# Interface mutations in a nanobody against a Bacteroidota acyl carrier protein

The helical site on this Bacteroidota acyl carrier protein posed a problem of mixed chemistry: a few nonpolar side chains lay among many carboxylates, which are costly to remove from water unless a binder supplies polar partners. All structures and binding changes described here were predicted by computer, and none was measured.

Target sequence: MDNKKLKETIISVVEDFFEDELEIEFDKSVTDCKLFGGDGPLDSMSLVTLLVNLEEVIEDEFNISLVLANEKAMSRRTSPFSRLNYLIDFILEEIQNSNEK

Starting nanobody: QVQLVESGGALVQPGGSLRLSCAASGFTIKGRTMRWYRQAPGKEREWVAGMYKVTGRKSYEDSVKGRFTISRDDARNTVYLQMNSLKPEDTAVYYCNVRVLYSYWGQGTQVTVSS

Modelled complex:
Amino acid sequence: MDNKKLKETIISVVEDFFEDELEIEFDKSVTDCKLFGGDGPLDSMSLVTLLVNLEEVIEDEFNISLVLANEKAMSRRTSPFSRLNYLIDFILEEIQNSNEK
Amino acid sequence: QVQLVESGGALVQPGGSLRLSCAASGFTIKGRTMRWYRQAPGKEREWVAGMYKVTGRKSYEDSVKGRFTISRDDARNTVYLQMNSLKPEDTAVYYCNVRVLYSYWGQGTQVTVSS
Repeated sequence: MDNKKLKETIISVVEDFFEDELEIEFDKSVTDCKLFGGDGPLDSMSLVTLLVNLEEVIEDEFNISLVLANEKAMSRRTSPFSRLNYLIDFILEEIQNSNEK
Repeated sequence: QVQLVESGGALVQPGGSLRLSCAASGFTIKGRTMRWYRQAPGKEREWVAGMYKVTGRKSYEDSVKGRFTISRDDARNTVYLQMNSLKPEDTAVYYCNVRVLYSYWGQGTQVTVSS
């Protein structure tokens, strides 16, 4: 697994989502951007839509099956979906945990 | 009910071009993730390209990047794969795929790249 390529792919998918679906300009050099919660640009529906899109792209490009869009992840006290850098770390961790089982 | 029919496969010389078509019926392709796969003789089927439902983002397997382009025509309910700079290793049966509740596949179209 090439974690740099995976991170770049995640950022690219989020960039496409912001620009095409939300019509918000996205600076891909900044991973400390808000996503879900507070005054972030995503509501619950758009978050789930983004997560499903990520699952599909990652499955195709990396041959890894992930389930990110689930109620368990969304109910955590500290949301991994609140900022882009948290989301990236969460996905990397989920892939590593899946591989070690 | 859901059907995918691929066409456009042919024998072509190295460096040549082909456009494959995937005509869909029983569902509308708008808002759906559509994929192309290929299977060379004696090999497992491999993913080639995807067009994803949310943003229309296009992704490609590394060996075809810059040479292949996935596209769609919603009015004709058809997905395309434009293949340029074809190489002998692109020889395969090409399938299109959609995942509604289950994966649905077409019957495939043969692409042969040979001198």

Numbering runs sequentially along each chain rather than by an antibody scheme. Mutated residues belong to the nanobody, and their contact partners to the target. Each mutant was compared with its parent, the best design at that point.

(1) V54Q, T55I and S59H were combined in CDR2. V54 had rested against target F17, E21, T49 and N53, T55 had touched D16, F17 and D20, and S59 had hydrogen-bonded to E61. The mutant came out far behind in the prediction and had no reliable binding pose, so the loss could not be assigned to any one mutation.

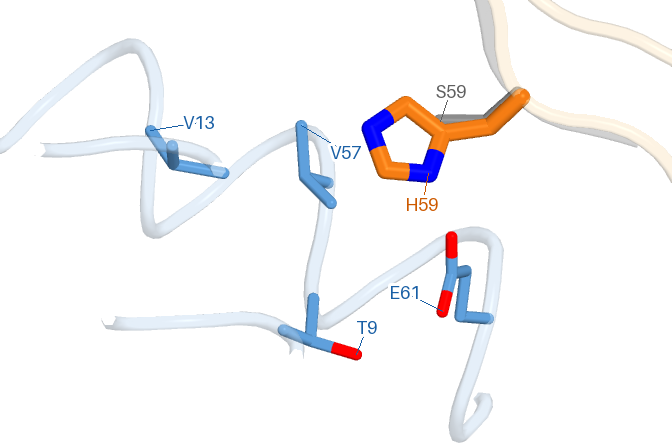
S59H with target T9, V13, V57 and E61; in all close-ups the old side chain is gray, the new one orange and the target residues blue. Here and below, any dashes link polar atoms that lie close in one sampled model; the text goes by what most predictions agree on, which may be fewer bonds.

(2) V54T placed a hydroxyl on the side chain lying against target F17, E21, T49 and N53. Predicted binding was essentially unchanged, and the parent was retained. Threonine kept only the T49 contact, suggesting that valine's other contacts contributed little or that a similar branched shape sufficed.

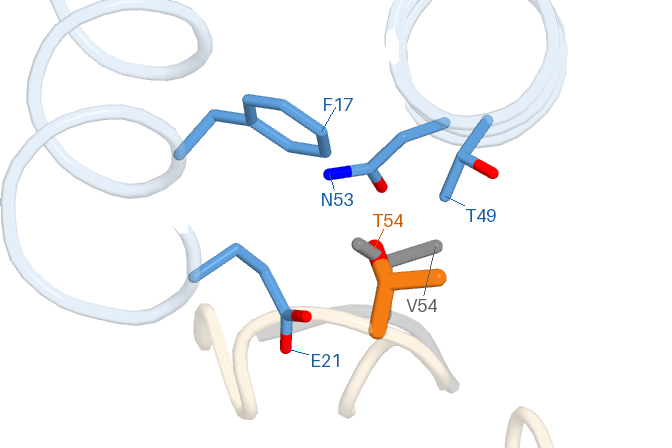
V54T with target F17, E21, T49 and N53.

(3) R35H replaced the CDR1 arginine that formed a salt bridge with target D60. The modelled interface deteriorated sharply, and the nanobody could not be placed with confidence. Histidine is shorter and mostly neutral, so it probably could not sustain the ion pair.

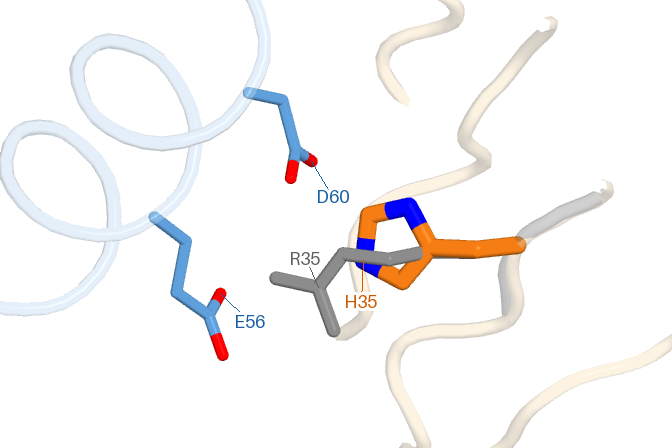
R35H, laid onto the parent's pose, with target E56 and D60.

(4) T33L in CDR1 accompanied K53G and V54N in CDR2. T33 had hydrogen-bonded to target E56, K53 had grazed V52 and E56, and V54 had contacted F17, E21, T49 and N53. This mutant underperformed in silico and gave no dependable pose. Loss of the hydroxyl beside E56 may have contributed, although it was not tested separately.

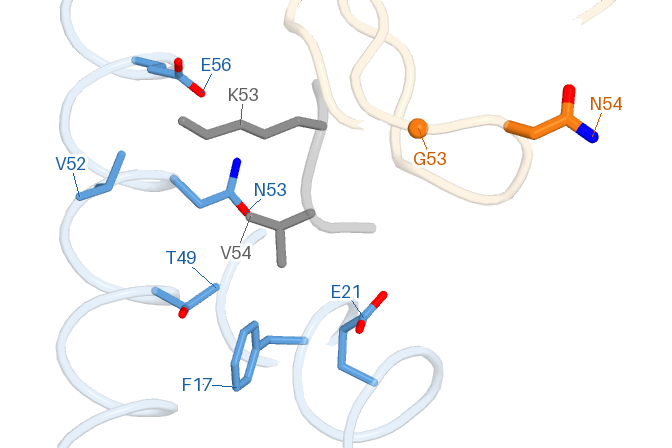
V54N and K53G, laid onto the parent's pose, with target F17, E21, T49, V52, N53 and E56.

(5) Y52L removed a CDR2 tyrosine that lay across target E56, V57 and D60 and hydrogen-bonded to D60. The mutation was predicted to impair binding severely, and no clear pose emerged. Leucine offers nonpolar bulk but neither a flat ring nor a hydroxyl, and this partly charged patch may have needed both.

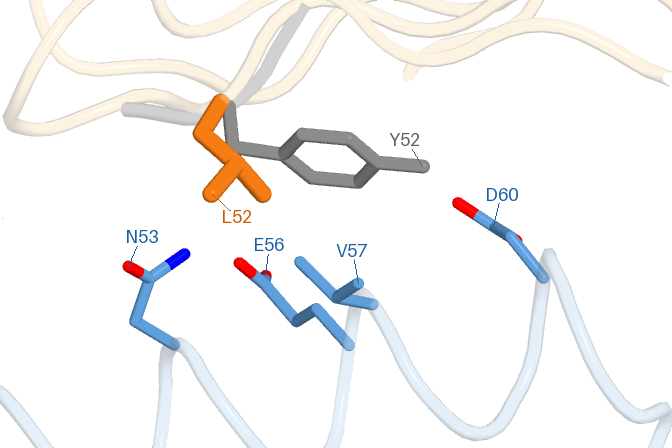
Y52L, laid onto the parent's pose, with target N53, E56, V57 and D60.

(6) T33R, V54N and R99Y altered all three CDRs. T33 had bonded to target E56, V54 had met F17, E21, T49 and N53, and R99 had only brushed E59. By the model, the mutant was much less likely to bind. Its placement was too uncertain for contacts to explain the result.

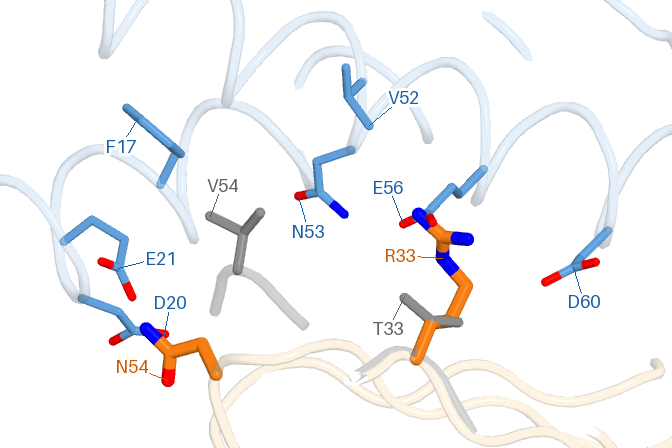
V54N and T33R, laid onto the parent's pose, with target F17, D20, E21, V52, N53, E56 and D60.

(7) K53R exchanged a CDR2 lysine that made only glancing contact with target V52 and E56. The mutant came out ahead in the prediction and became the parent. R53 settled against V52, formed a salt bridge with E56 and made a backbone hydrogen bond with target N53, while nanobody W47 gained a hydrogen bond to D60. Because the charge was unchanged, the benefit probably came from arginine's reach and its broad guanidinium group.

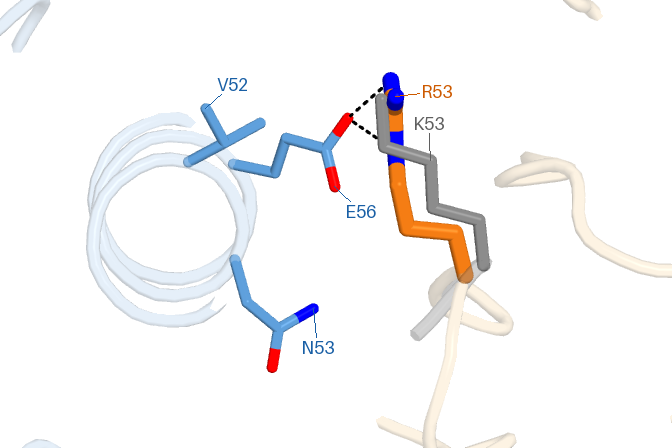
K53R with target V52, N53 and E56.

(8) T55I, now on its own, replaced the threonine that touched target D16, F17 and D20. The modelled interface improved, and the mutation was carried forward. I55 contacted D16, F17 and N53. Elsewhere in the nanobody, the G56 backbone bonded to target D20 and R57 reached target V57, although D62 lost its salt bridge to K5. A larger nonpolar side chain plausibly covered F17 better. The result also pointed to V54Q or S59H as the likelier cause of the loss in mutant 1.

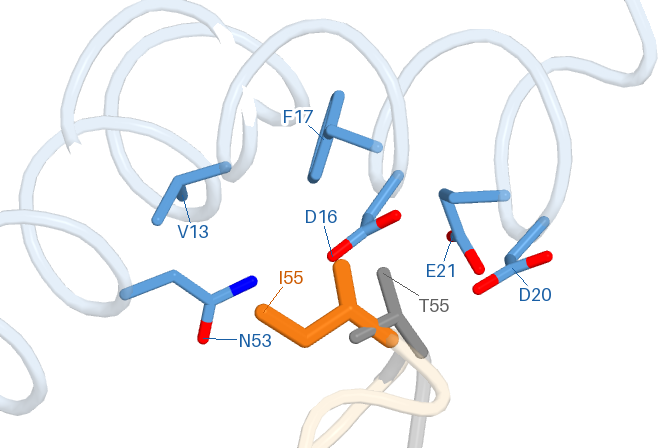
T55I with target V13, D16, F17, D20, E21 and N53.

(9) Y52R put a positive charge where tyrosine had covered target E56, V57 and D60. The mutant underperformed badly in silico, with no trustworthy pose. Charge complementarity with the nearby carboxylates apparently could not replace the ring's fit and its hydrogen bond to D60.

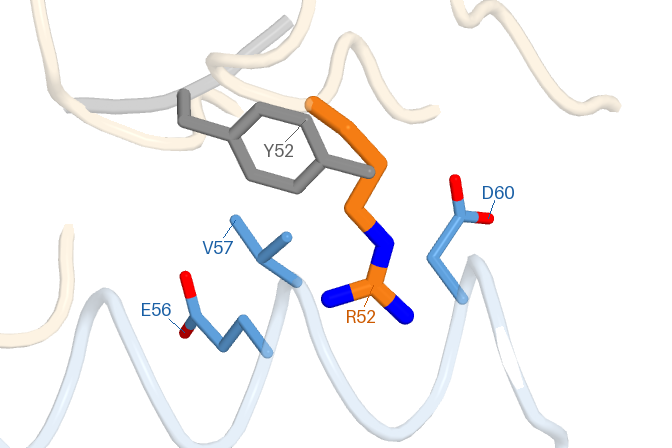
Y52R with target E56, V57 and D60.

(10) Y52L, I55G and R57Y were made together in CDR2. Y52 had engaged target E56, V57 and D60, and I55 had touched D16, F17 and N53. R57 had lain along V13 and V57, bonding to S12 and pairing with E61. The modelled interface deteriorated greatly. L52 touched N53 and V57 but not D60, G55 made only a backbone hydrogen bond to E21, and Y57 covered S12, V13, D16 and V57 while bonding to E61. Y52L had been damaging alone and may have accounted for much of the loss, leaving the effects of the other mutations unresolved.

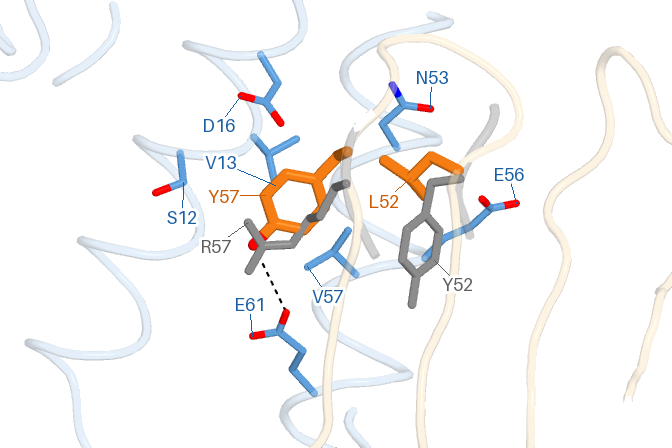
R57Y and Y52L with target S12, V13, D16, N53, E56, V57 and E61.

(11) Y52K substituted a flexible amine-tipped chain for the ring on target E56, V57 and D60. The mutant fell far behind in the prediction and could not be positioned reliably. Together with leucine and arginine, this suggested that neither nonpolar bulk nor positive charge reproduced what tyrosine supplied.

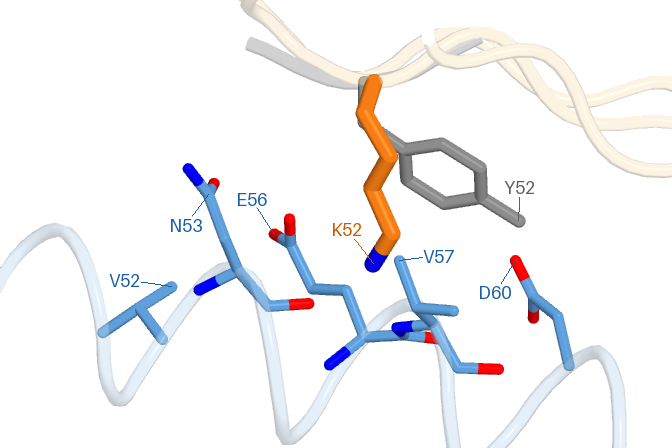
Y52K, laid onto the parent's pose, with target V52, N53, E56, V57 and D60.

(12) R57S shortened the residue that spanned target V13 and V57, hydrogen-bonded to S12 and formed a salt bridge with E61. Binding was predicted to be strongly impaired. Serine made only a hydrogen bond to target N53, and the nanobody's W47 and R53 lost their hydrogen bonds to D60 and N53, respectively. It was probably too small to cover the valines or reach E61.

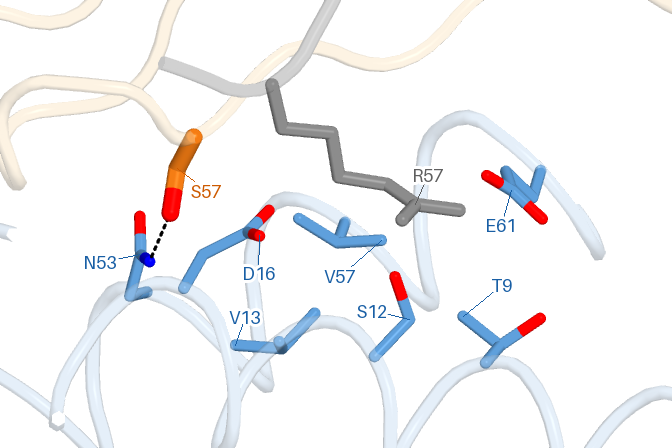
R57S with target T9, S12, V13, D16, N53, V57 and E61.

(13) V54F enlarged the valine that, in this parent, touched target F17, E21 and T49. The mutant outperformed the parent in silico and replaced it. F54 rested on E21 and T49 without acquiring new partners, so the contacts did not readily explain the gain. The ring may simply have buried more surface.

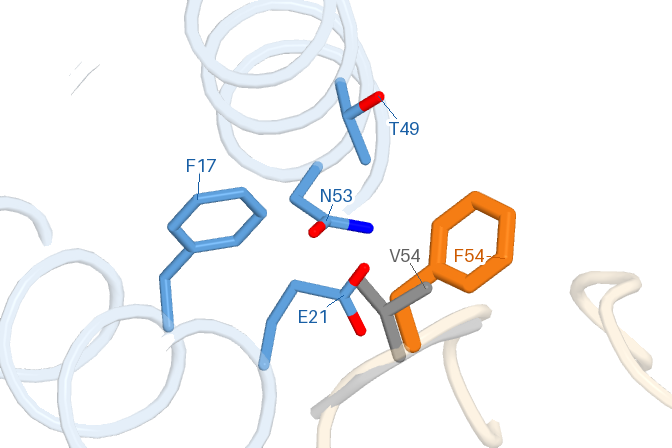
V54F with target F17, E21, T49 and N53.

(14) Y102R changed a CDR3 residue that had no consistent contact with the target. The mutant came out level in the prediction and was not adopted. Arginine also found no stable partner, suggesting that extra positive charge away from the interface offered little, even against an acidic protein.

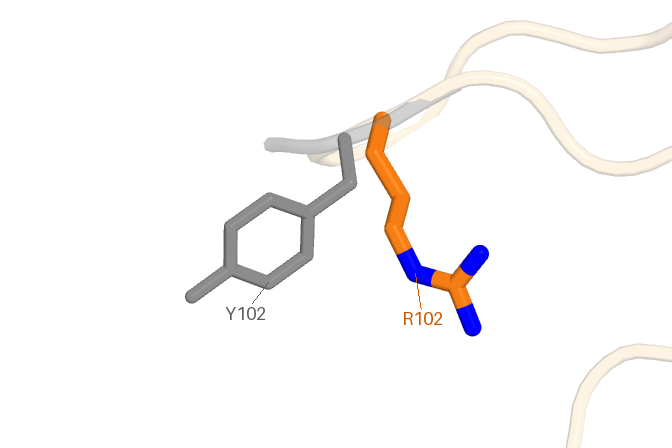
Y102R, with no target residue close enough to be drawn.

(15) L101F altered the neighbouring CDR3 leucine, which likewise lacked a lasting target contact. The modelled interface was about as good as before, and the parent was kept. Phenylalanine remained unengaged, which probably explained the lack of effect.

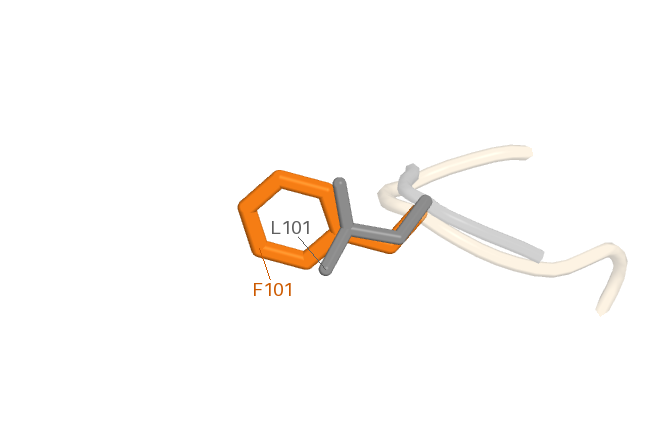
L101F, with no target residue near enough to be shown.

(16) R57Y in CDR2 was combined with V100D and L101F in CDR3. In this parent R57 had crossed target V13 and V57, bonded to S12 and paired with D16 and E61, whereas neither CDR3 residue held a steady contact. The combination was predicted to improve binding, and all three mutations were carried forward. Y57 lay over S12, V13, D16 and V57, with a backbone hydrogen bond to D16 and a further hydrogen bond to E61. Nanobody R35 gained a salt bridge to E59 and a bond to the E56 backbone, while D100 and F101 stayed unengaged. A ring that covered the valines and still reached E61 was the likeliest explanation, but R57Y was not isolated, and an indirect CDR3 effect remained possible.

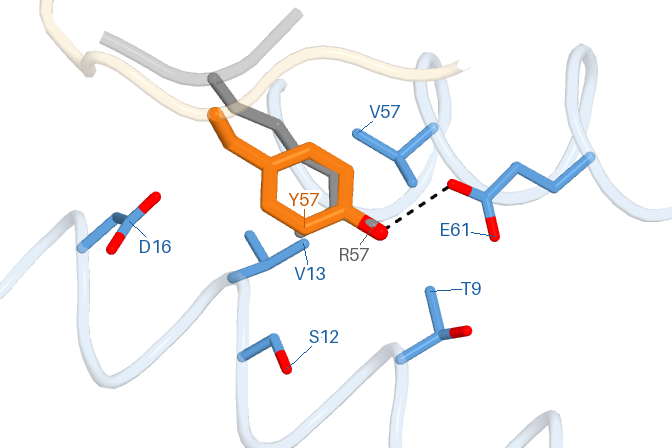
R57Y with target T9, S12, V13, D16, V57 and E61.

(17) Y57N introduced a small amide in place of the ring that covered target S12, V13, D16 and V57 and bonded to E61. The model rated the mutant far less likely to bind. N57 touched D16 and hydrogen-bonded to target N53, and nanobody R35 lost its newly gained interactions, although R99 paired with E59. As with serine, a short polar residue seemed unable to span this patch.

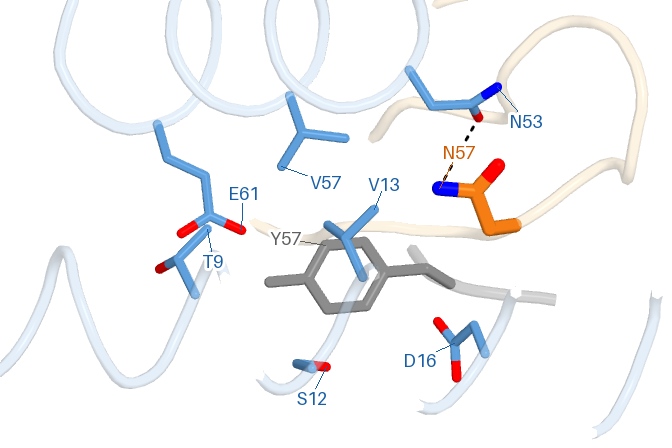
Y57N with target T9, S12, V13, D16, N53, V57 and E61.

(18) I55A trimmed the isoleucine seated against target D16, F17, D20 and N53. The mutant underperformed by a wide margin in silico. Alanine only skimmed D20, and nanobody R35 lost its bond to the E56 backbone. Alongside the earlier gain from T55I, this implied a need for nonpolar bulk near F17.

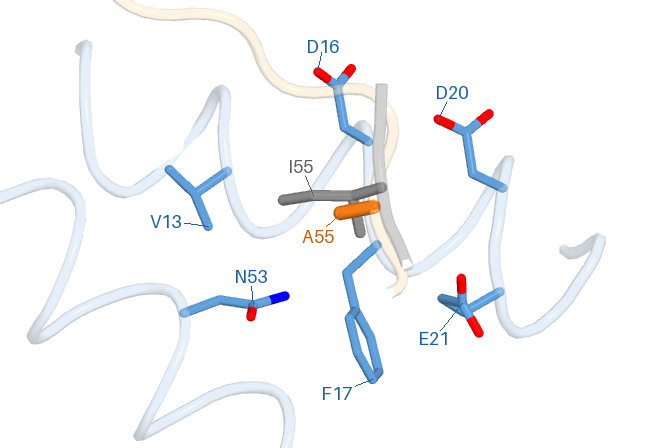
I55A with target V13, D16, F17, D20, E21 and N53.

Mutant 16 was the best design overall, carrying K53R, V54F, T55I, R57Y, V100D and L101F. It came out far ahead of the starting nanobody in the prediction, with a confidently modelled interface.

Final nanobody: QVQLVESGGALVQPGGSLRLSCAASGFTIKGRTMRWYRQAPGKEREWVAGMYRFIGYKSYEDSVKGRFTISRDDARNTVYLQMNSLKPEDTAVYYCNVRDFYSYWGQGTQVTVSS

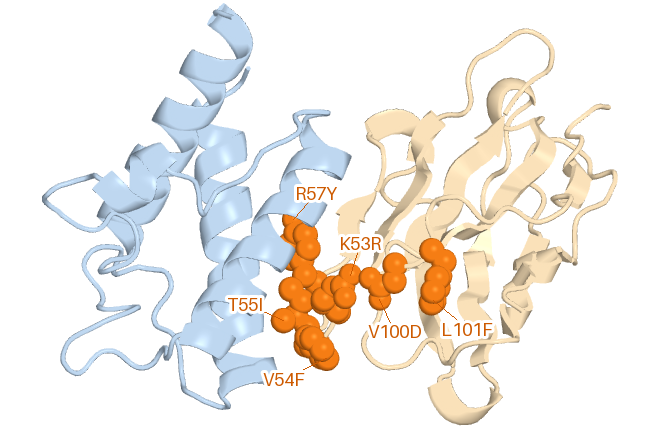
The final complex, with the target in pale blue, the nanobody in pale orange and the side chains that differ from the start as orange spheres.

For this target, the predictions favored an interface carried by CDR2, with large side chains that covered nonpolar patches and polar groups that met the surrounding carboxylates. On the nanobody, that meant tyrosine at 52 to bond with target D60, arginine at 53 to reach E56, phenylalanine at 54 against T49 and isoleucine at 55 against F17. Position 57 called for a side chain able to cross target V13 and V57 and reach E61, as both arginine and the final tyrosine did. Outside CDR2, arginine at 35 was preferred to histidine opposite D60. Nanobody T33, W47 and S59 supplied further hydrogen bonds to E56, D60 and E61, respectively, although none was tested alone. The predictions argued against replacing Y52 with an aliphatic or cationic residue and against shrinking positions 55 or 57, and they showed no benefit from the single mutations at unengaged CDR3 positions.